The target is a DUF4258 domain-containing protein from Pseudomonadota.

Target sequence: MNITHHGELRQQQRGIPSAIVDLVLTYGSRVYDNQGGVTKYLDRRSRKAIERDKGREFVKRYSNQMNVYVVQSAIDGRVITCGHRHTRINRH

Starting binder sequence: MSAAEEFLEAIRRFGDFRVRALRGAKRKGASPEKLRDAVRDLLREADYVFKFLVRKYRRRGVTDEEIREAARVFVEEVRRLIREASQ

The two are predicted to dock like this:
């Protein structure tokens, strides 16, 4: 029935809400994998763009959920996989 | 479906995906400047996608004539995307 439910369940099982996936797809910087895919991720430039569109409080609220990558087909836009990029950044 | 037909279908699917993405951005109130940036990024992705598809379908036995036809279809899809961004 739900063709995409396997992908959505894996996202949720990894703790990545679909809203965050959408954010990455909209604002993410891109790296091409030479296999028809593109990896998108949020960097500082992405966060500034999100702040301009959604406000500083939005970025602060969701900052801990923004270290995420999404692999998308550049051909048809299907999400192939997603995951956490740098889940442990701070060492202090 | 033949390799050549698959190639053309992939090109059309790319066009449809990008048209939907541009229309979605407009519905969400994207500024003209953001849409121009999206077109620039689109053209770079279009180049990437076409080069990838040519490599893929050459390995599947697609001929030079079939690649030339695919290129014509691809140009039409790119023109469609530019028109969409201009509306």
């Amino acid at each position: 029935m739900n063709i995409t439910h396997h992908g959505e369940l894996r996202q949720q099982q990894r703790g990545i809400p679909s809203a965050i996936v959408d954010l990455v797809l909209t604002y993410g910087s891109r790296v091409y994998d030479n296999q028809g895919g593109v990896t998108k991720y949020l960097d500082r430039r992405s966060r500034k763009a999100i702040e301009r569109d959604k406000g500083r409080e939005f970025v602060k609220r969701y900052s801990n959920q923004m270290n995420v990558y999404v692999v998308q087909s550049a051909i048809d836009g299907r999400v192939i996989t997603c995951g956490h990029r740098h889940t442990r950044i701070n060492r202090h | 479906m033949s390799a050549a037909e698959e190639f053309l279908e992939a090109i059309r699917r790319f066009g449809d995906f990008r048209v939907r993405a541009l229309r979605g951005a407009k519905r969400k109130g994207a500024s003209p400047e953001k849409l121009r940036d999206a077109v620039r990024d689109l053209l770079r992705e279009a180049d990437y996608v076409f080069k990838f598809l040519v490599r893929k379908y050459r390995r599947r036995g697609v001929t030079d004539e079939e690649i030339r036809e695919a290129a014509r279809v691809f140009v039409e899809e790119v023109r469609r995307l530019i028109r969409e961004a201009s509306q």

All structures and binding outcomes described here are computed by a model rather than measured.

The first variant, F17V/V49G, alters both helices that face the target. Phe17, on binder helix 1, lies against target Asp76 and Gly77, while Val49, on helix 2, rests on target Ala74. Predicted binding is much weaker. Valine at position 17 reaches only Asp76, and glycine merely grazes Ala74 and Ile75. Both replacements remove nonpolar surface, probably leaving this loop poorly covered.

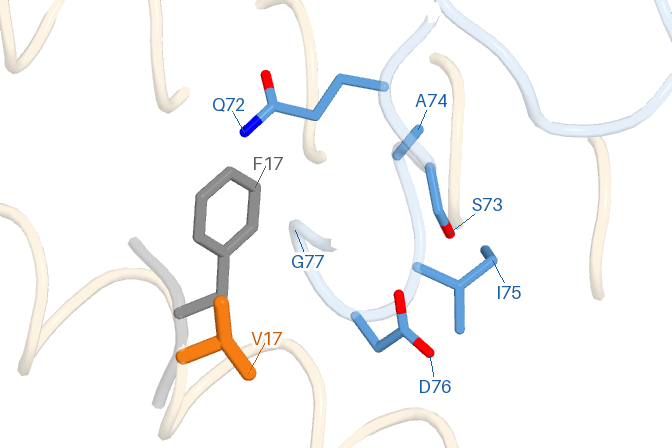
F17V near target Asp76 and Gly77, with the old side chain in gray, the new one in orange and target residues in blue. These views use one predicted model apiece and draw its polar contacts as dashes; the text counts only contacts that most of the models share.

F14Y/F17K also starts from the original binder, whose Phe14 packs against target Ile75 and shares a backbone hydrogen bond with it, beside Phe17 on Asp76 and Gly77. The variant ranks far worse. The model cannot place it reliably, so no contacts explain the result, though a flexible, charged lysine may substitute poorly for a flat ring.

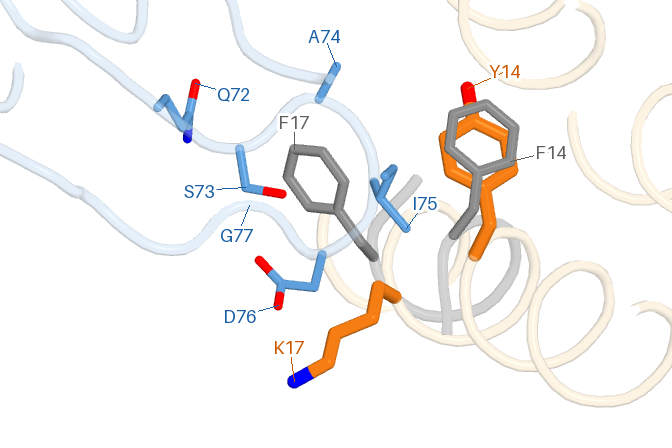
F14Y and F17K beside target Ile75, Asp76 and Gly77.

D41H/Y48F changes binder Asp41, which forms a salt bridge with target Arg30, and binder Tyr48. The tyrosine lies among target Tyr32, Asn34, Gly36, Gly37 and Ala74, hydrogen bonding to Asp33 and the backbone from Asn34 to Gly37. The predicted effect is strongly negative. His41 hardly reaches Arg30, and Phe48 keeps some packing but no hydrogen bonds. The missing hydroxyl is a plausible cause, although salt bridges to Arg30 disappear too.

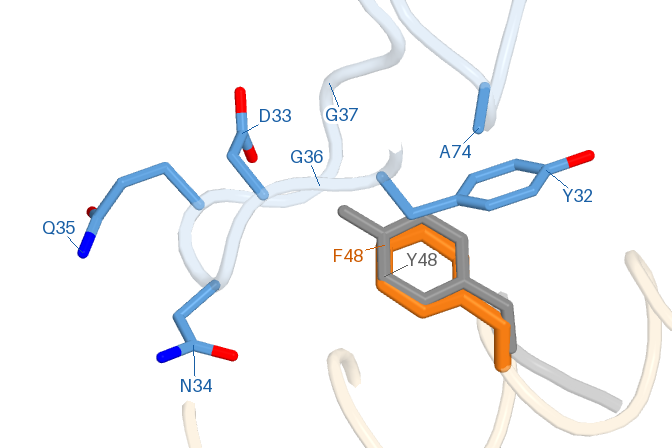
Y48F at the target segment from Tyr32 to Gly37, with Ala74.

F14Y/F17Y adds a hydroxyl to each of the binder rings covering target Ile75, Asp76 and Gly77. The ranking is essentially unchanged, and the starting design is retained. Tyr14 still packs on Ile75, without the backbone hydrogen bond, and Tyr17 touches all three residues. Since tyrosine is tolerated at position 14 here, lysine becomes the likelier liability in F14Y/F17K.

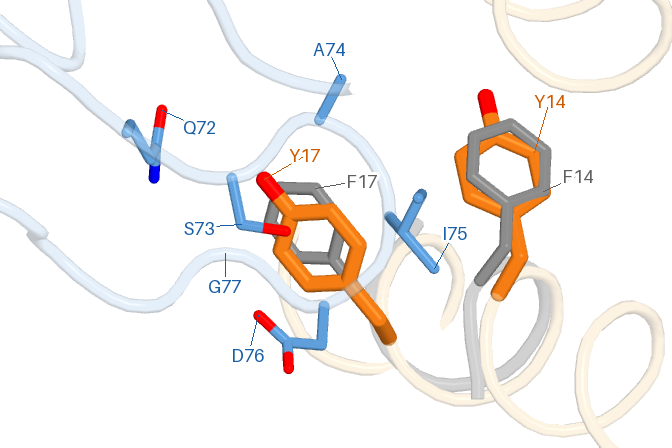
F14Y and F17Y beside target Ile75, Asp76 and Gly77.

Y48E/R55E replaces binder Tyr48, with its hydrogen bonds around target Asp33, and Arg55, which only brushes target Asn34. This variant is predicted to bind far worse. No dependable binding arrangement emerges, but glutamate lacks the ring and could put negative charge uncomfortably near Asp33.

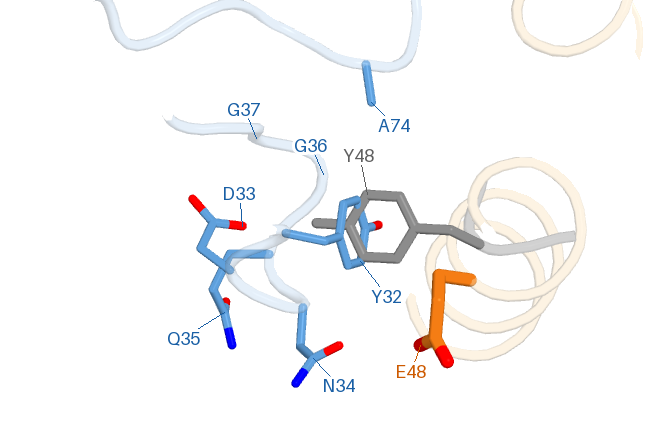
Y48E facing target Tyr32, Asp33 and the residues through Gly37.

Y48L/F52E/K56E exchanges the same tyrosine, the binder's Phe52, which packs on target Gln35, Gly36 and Ile75, and Lys56, which has no stable partner. It is greatly inferior by the score. Its placement is again uncertain, and losing two rings on adjacent helical turns may remove too much of the binding surface.

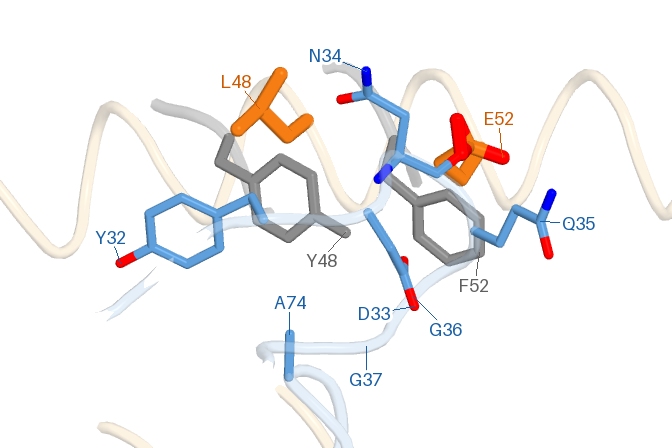
Y48L and F52E along the target segment from Tyr32 to Gly37.

In R44E/F52Y, binder Arg44 starts close to the like charge of target Arg30, and Phe52 lies on target Gln35, Gly36 and Ile75. The predicted effect is positive, making this the best design so far. Glu44 forms a salt bridge with Arg30 and both packs against and hydrogen bonds to target Tyr32, while binder Glu45 gains a bridge to target Lys40. Tyr52 keeps the old ring's contacts. Turning repulsion into attraction is a plausible explanation, although neither replacement is tested alone.

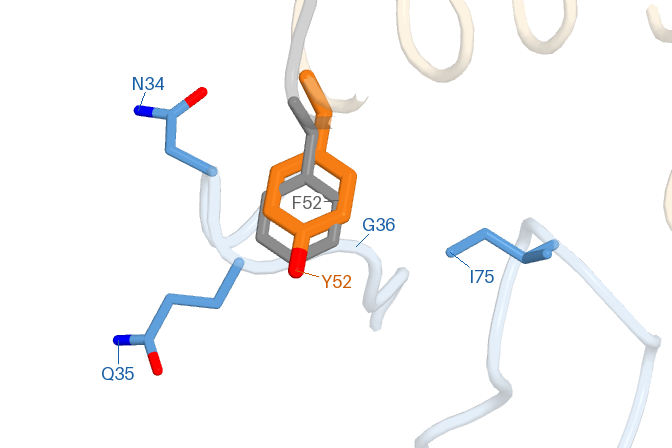
F52Y beside target Asn34, Gln35, Gly36 and Ile75.

With R44E/F52Y carried forward, D41Q/Y52T alters the binder's Asp41, paired with target Arg30, and the new tyrosine on target Gln35, Gly36 and Ile75. The variant ranks worse. Gln41 touches Arg30 without a salt bridge, Thr52 reaches only Gln35, and binder Glu44 loses target Tyr32. Threonine seems too short to span the two target loops, but its share of the loss is uncertain.

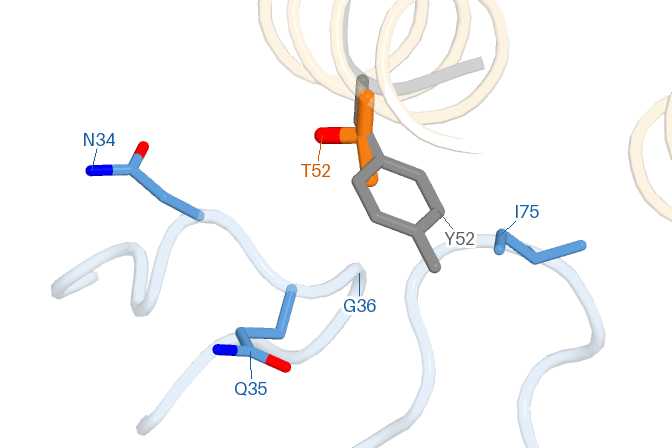
Y52T beside target Gln35, Gly36 and Ile75.

E44M/Y48S replaces binder Glu44, which engages target Arg30 and Tyr32, and Tyr48, which follows the adjoining loop. Predicted binding weakens sharply. Met44 finds no lasting contact, and Ser48 touches only Tyr32. Serine has a hydroxyl, but presumably cannot deliver it to the loop without the length of the ring.

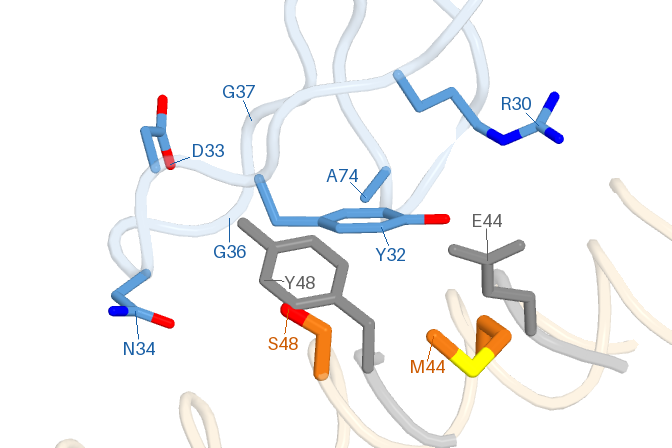
E44M and Y48S near target Arg30, Tyr32 and Asp33.

F17P/Y48L/Y52F changes three binder rings: Phe17 on target Ala74, Asp76 and Gly77, Tyr48 along the Asp33 loop, and Tyr52 on Gln35, Gly36 and Ile75. The result is far inferior by the score. The binder shifts, Pro17 makes only glancing contacts, Leu48 retains just target Tyr32, and Phe52 loses Ile75. Phenylalanine served at position 52 originally, so suspicion falls on the leucine and on proline, which tends to disrupt helices.

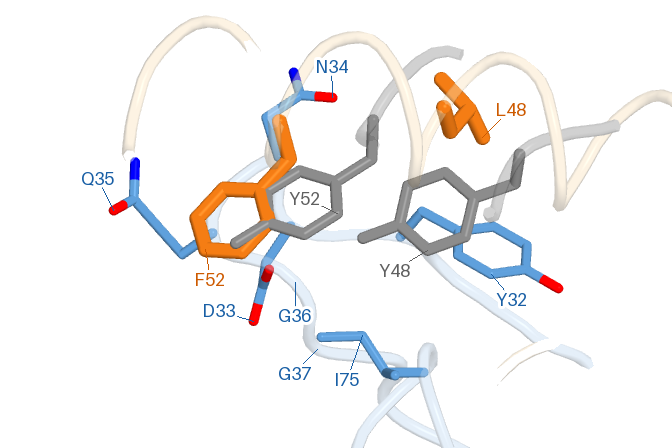
Y48L and Y52F near target Tyr32, Gln35, Gly36 and Ile75.

E44A/E45R replaces two binder glutamates that touch target Tyr32 and form salt bridges with Arg30, with Glu45 also bridging to Lys40. The predicted effect is large and negative. Ala44 has no steady partner, while Arg45 keeps its packing but brings positive charge close to Arg30 and Lys40. This basic patch appears to favor an acidic partner.

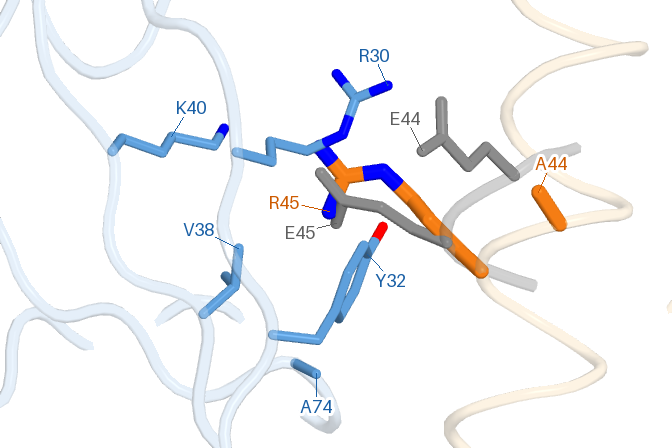
E44A and E45R facing target Arg30, Tyr32 and Lys40.

L8R/Y48M/Y52V combines a replacement at binder Leu8, which makes no regular target contact, with two at the tyrosines covering target Tyr32 through Val38, Ala74 and Ile75. The variant is predicted to bind much worse. Arg8 remains unengaged, Met48 touches Tyr32, Asn34 and Gly36 without hydrogen bonds, and Val52 reaches only Gln35. Nonpolar character alone seems insufficient here.

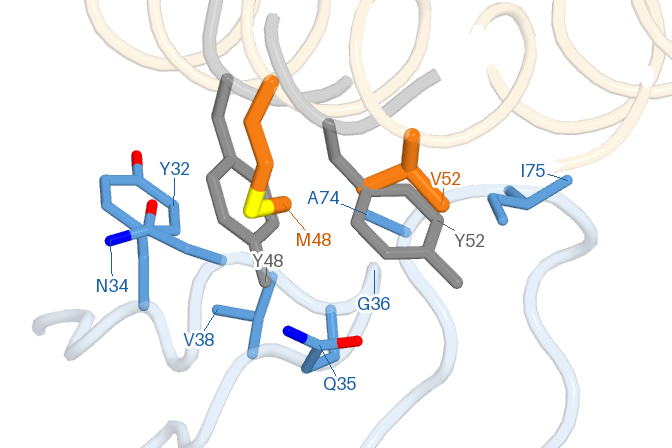
Y48M and Y52V near target Tyr32, Asn34, Gln35, Gly36 and Ile75.

K34H/D41G alters binder helix 2, where Lys34 now hydrogen bonds to target Tyr27 and Asp41 pairs with target Arg30. It ranks better and becomes the best design so far. His34 lightly touches target Thr26, Tyr27 and Asp53, Gly41 scarcely meets Arg30, and binder Val49 gains packing on target Ile75. These contacts do not readily explain the gain, but the Asp41 salt bridge is evidently dispensable in this setting.

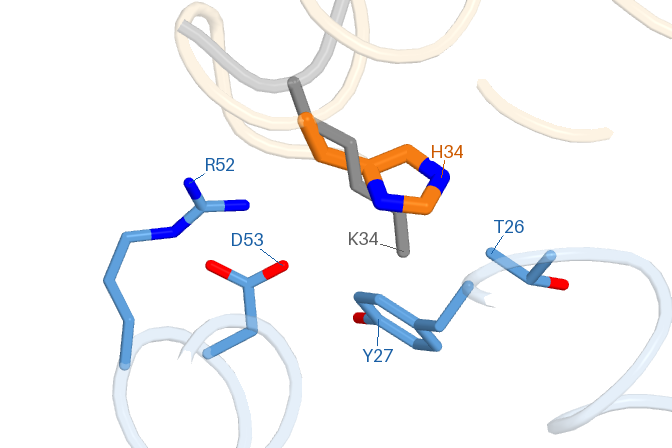
K34H near target Thr26, Tyr27, Arg52 and Asp53.

On this new background, E44R/Y48E replaces binder Glu44, hydrogen bonded to target Tyr32, and Tyr48, bonded to the Asp33 loop. Predicted binding is far weaker. Arg44 makes no consistent contact, Glu48 touches only Tyr32, and binder Glu45 loses its bridge to target Lys40. Each new charge probably suits its surroundings poorly, with arginine near a basic patch and glutamate near an aspartate.

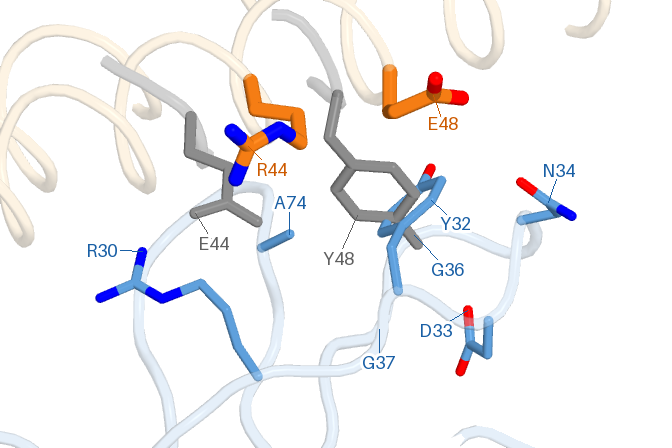
E44R and Y48E near target Arg30, Tyr32 and Asp33.

D37N/Y52E changes binder Asp37, which forms a salt bridge with target Arg52, and binder Tyr52, which lies on target Asn34, Gln35, Gly36 and Ile75. The variant ranks much worse. Asn37 loses the bridge, and Glu52 only skims the Gln35 loop, leaving Ile75 altogether. Either loss could matter, and the second fits a preference for a ring at binder position 52.

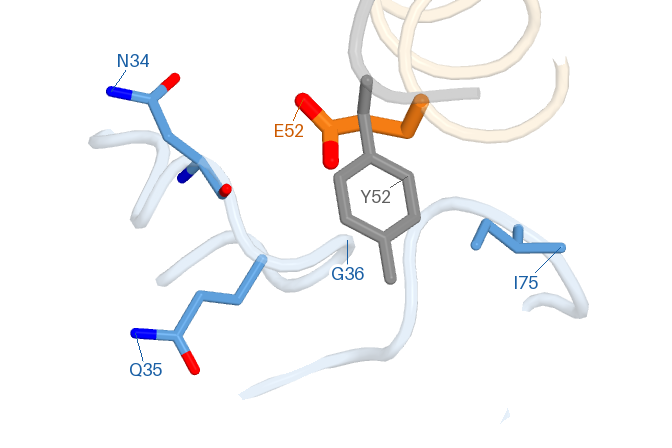
Y52E beside target Asn34, Gln35, Gly36 and Ile75.

F17H/S31M involves binder Phe17, on target Asp76 and Gly77, and Ser31, a loop residue in faint contact with target Asp53. The predicted effect is negative. His17 preserves the packing and adds a hydrogen bond to the Asp76 backbone, whereas Met31 has no stable contact. The contacts leave the decline largely unexplained, though methionine may fit the binder's loop less well than serine.

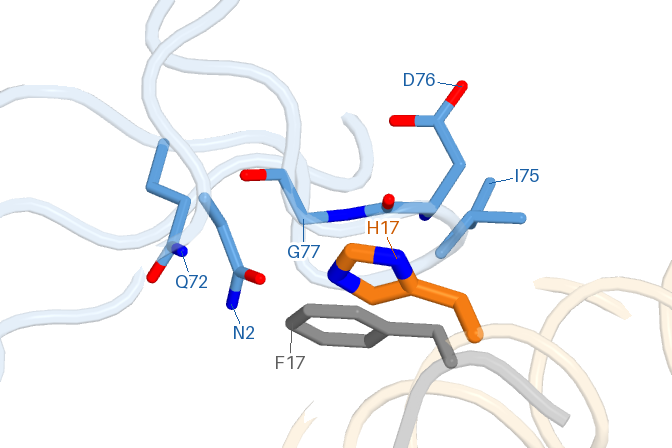
F17H near target Ile75, Asp76 and Gly77.

F14L/Y48F replaces binder Phe14, packed on target Ile75, and removes the Tyr48 hydroxyl from the target's Asp33 loop. This variant is inferior by the score. Leu14 keeps its packing and makes a backbone hydrogen bond with Ile75, but Phe48 touches only target Tyr32, and binder Tyr52 loses Ile75. As with D41H/Y48F, the pattern suggests that the hydroxyl helps seat the ring.

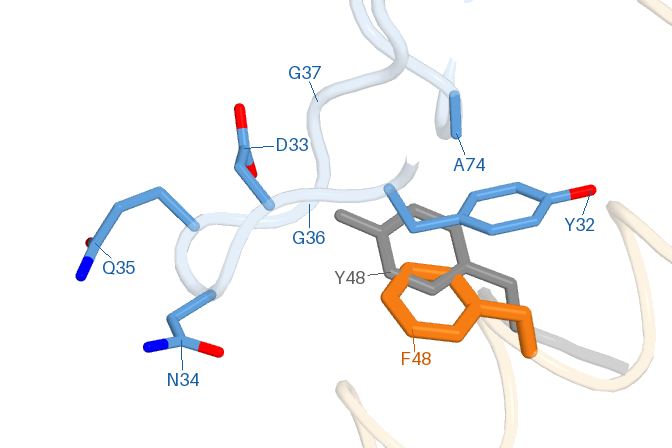
Y48F facing target Tyr32 through Gly37, with Ala74.

F14H/F17H/K28N changes three residues of binder helix 1: Phe14 on target Ile75, Phe17 on target Asp76 and Gly77, and Lys28, which has no persistent partner. It is predicted to bind better and becomes the best design so far. His14 retains its packing and hydrogen bonds to the backbone of target Ala74 and Ile75, while His17 keeps the old ring's contacts. Asn28 bonds to target Thr26 and, through a backbone hydrogen bond, to Lys54. Binder Arg20, Ser31 and His34 also gain hydrogen bonds. Because F17H also appeared in a variant that ranked worse, the new bonds at positions 14 and 28 are the more plausible contributors, though none of the three replacements is isolated.

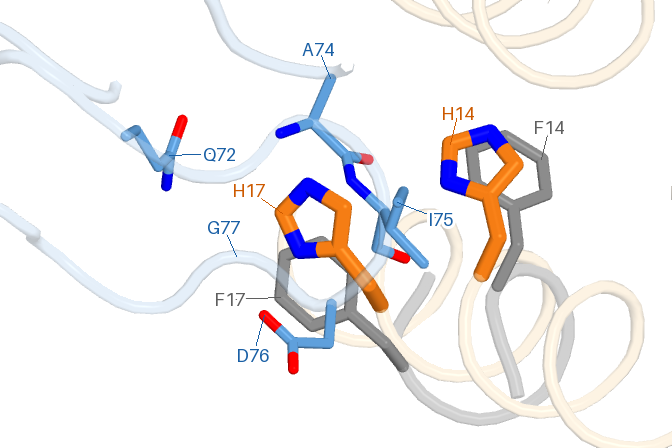
F14H and F17H beside target Ala74, Ile75, Asp76 and Gly77.

This variant is the best overall. It carries F14H/F17H/K28N/K34H/D41G/R44E/F52Y, has a confidently modelled interface, and ranks far better than the starting design.

Final binder sequence: MSAAEEFLEAIRRHGDHRVRALRGAKRNGASPEHLRDAVRGLLEEADYVFKYLVRKYRRRGVTDEEIREAARVFVEEVRRLIREASQ

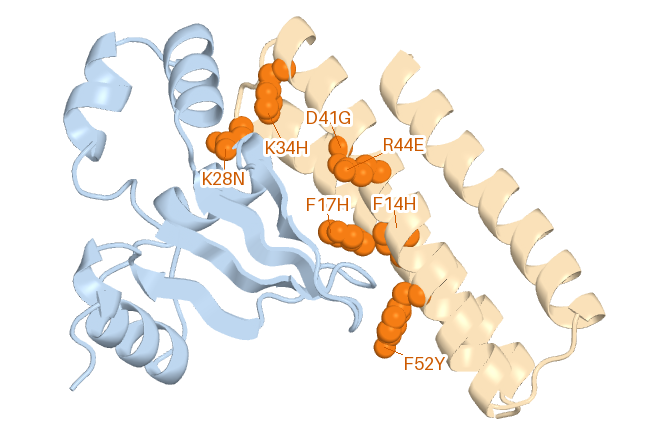
The final complex, with the target in pale blue, the binder in pale orange and side chains that differ from the start as orange spheres.

The predictions favor a binder that covers two target loops, around Gln35 and Ile75, with rings. Tyrosine at binder position 48 is the clearest preference, combining packing on target Tyr32, Gly36 and Ala74 with hydrogen bonds to Asp33 and the nearby backbone. Every variant that replaces it ranks worse, although each includes other replacements. Binder position 52 suits tyrosine or phenylalanine reaching from Gln35 to Ile75, with Val49 packing alongside. Positions 14 and 17 accommodate flat rings against target Ile75 through Gly77, and histidine at 14 can also bond to the exposed backbone.

Around this core, the predictions favor glutamates at binder positions 44 and 45, by target Arg30, Tyr32 and Lys40, while position 41 need not be acidic. Polar residues at binder positions 28, 31 and 34 extend the modelled interface to the target helices bearing Thr26 and Asp53, and acidic side chains at 33 or 37 can pair with target Arg52. The replacements to avoid, on these predictions, are those that put positive charge opposite Arg30 and Lys40, remove the Tyr48 hydroxyl, or exchange the rings at 17, 48 and 52 for small, aliphatic or charged side chains.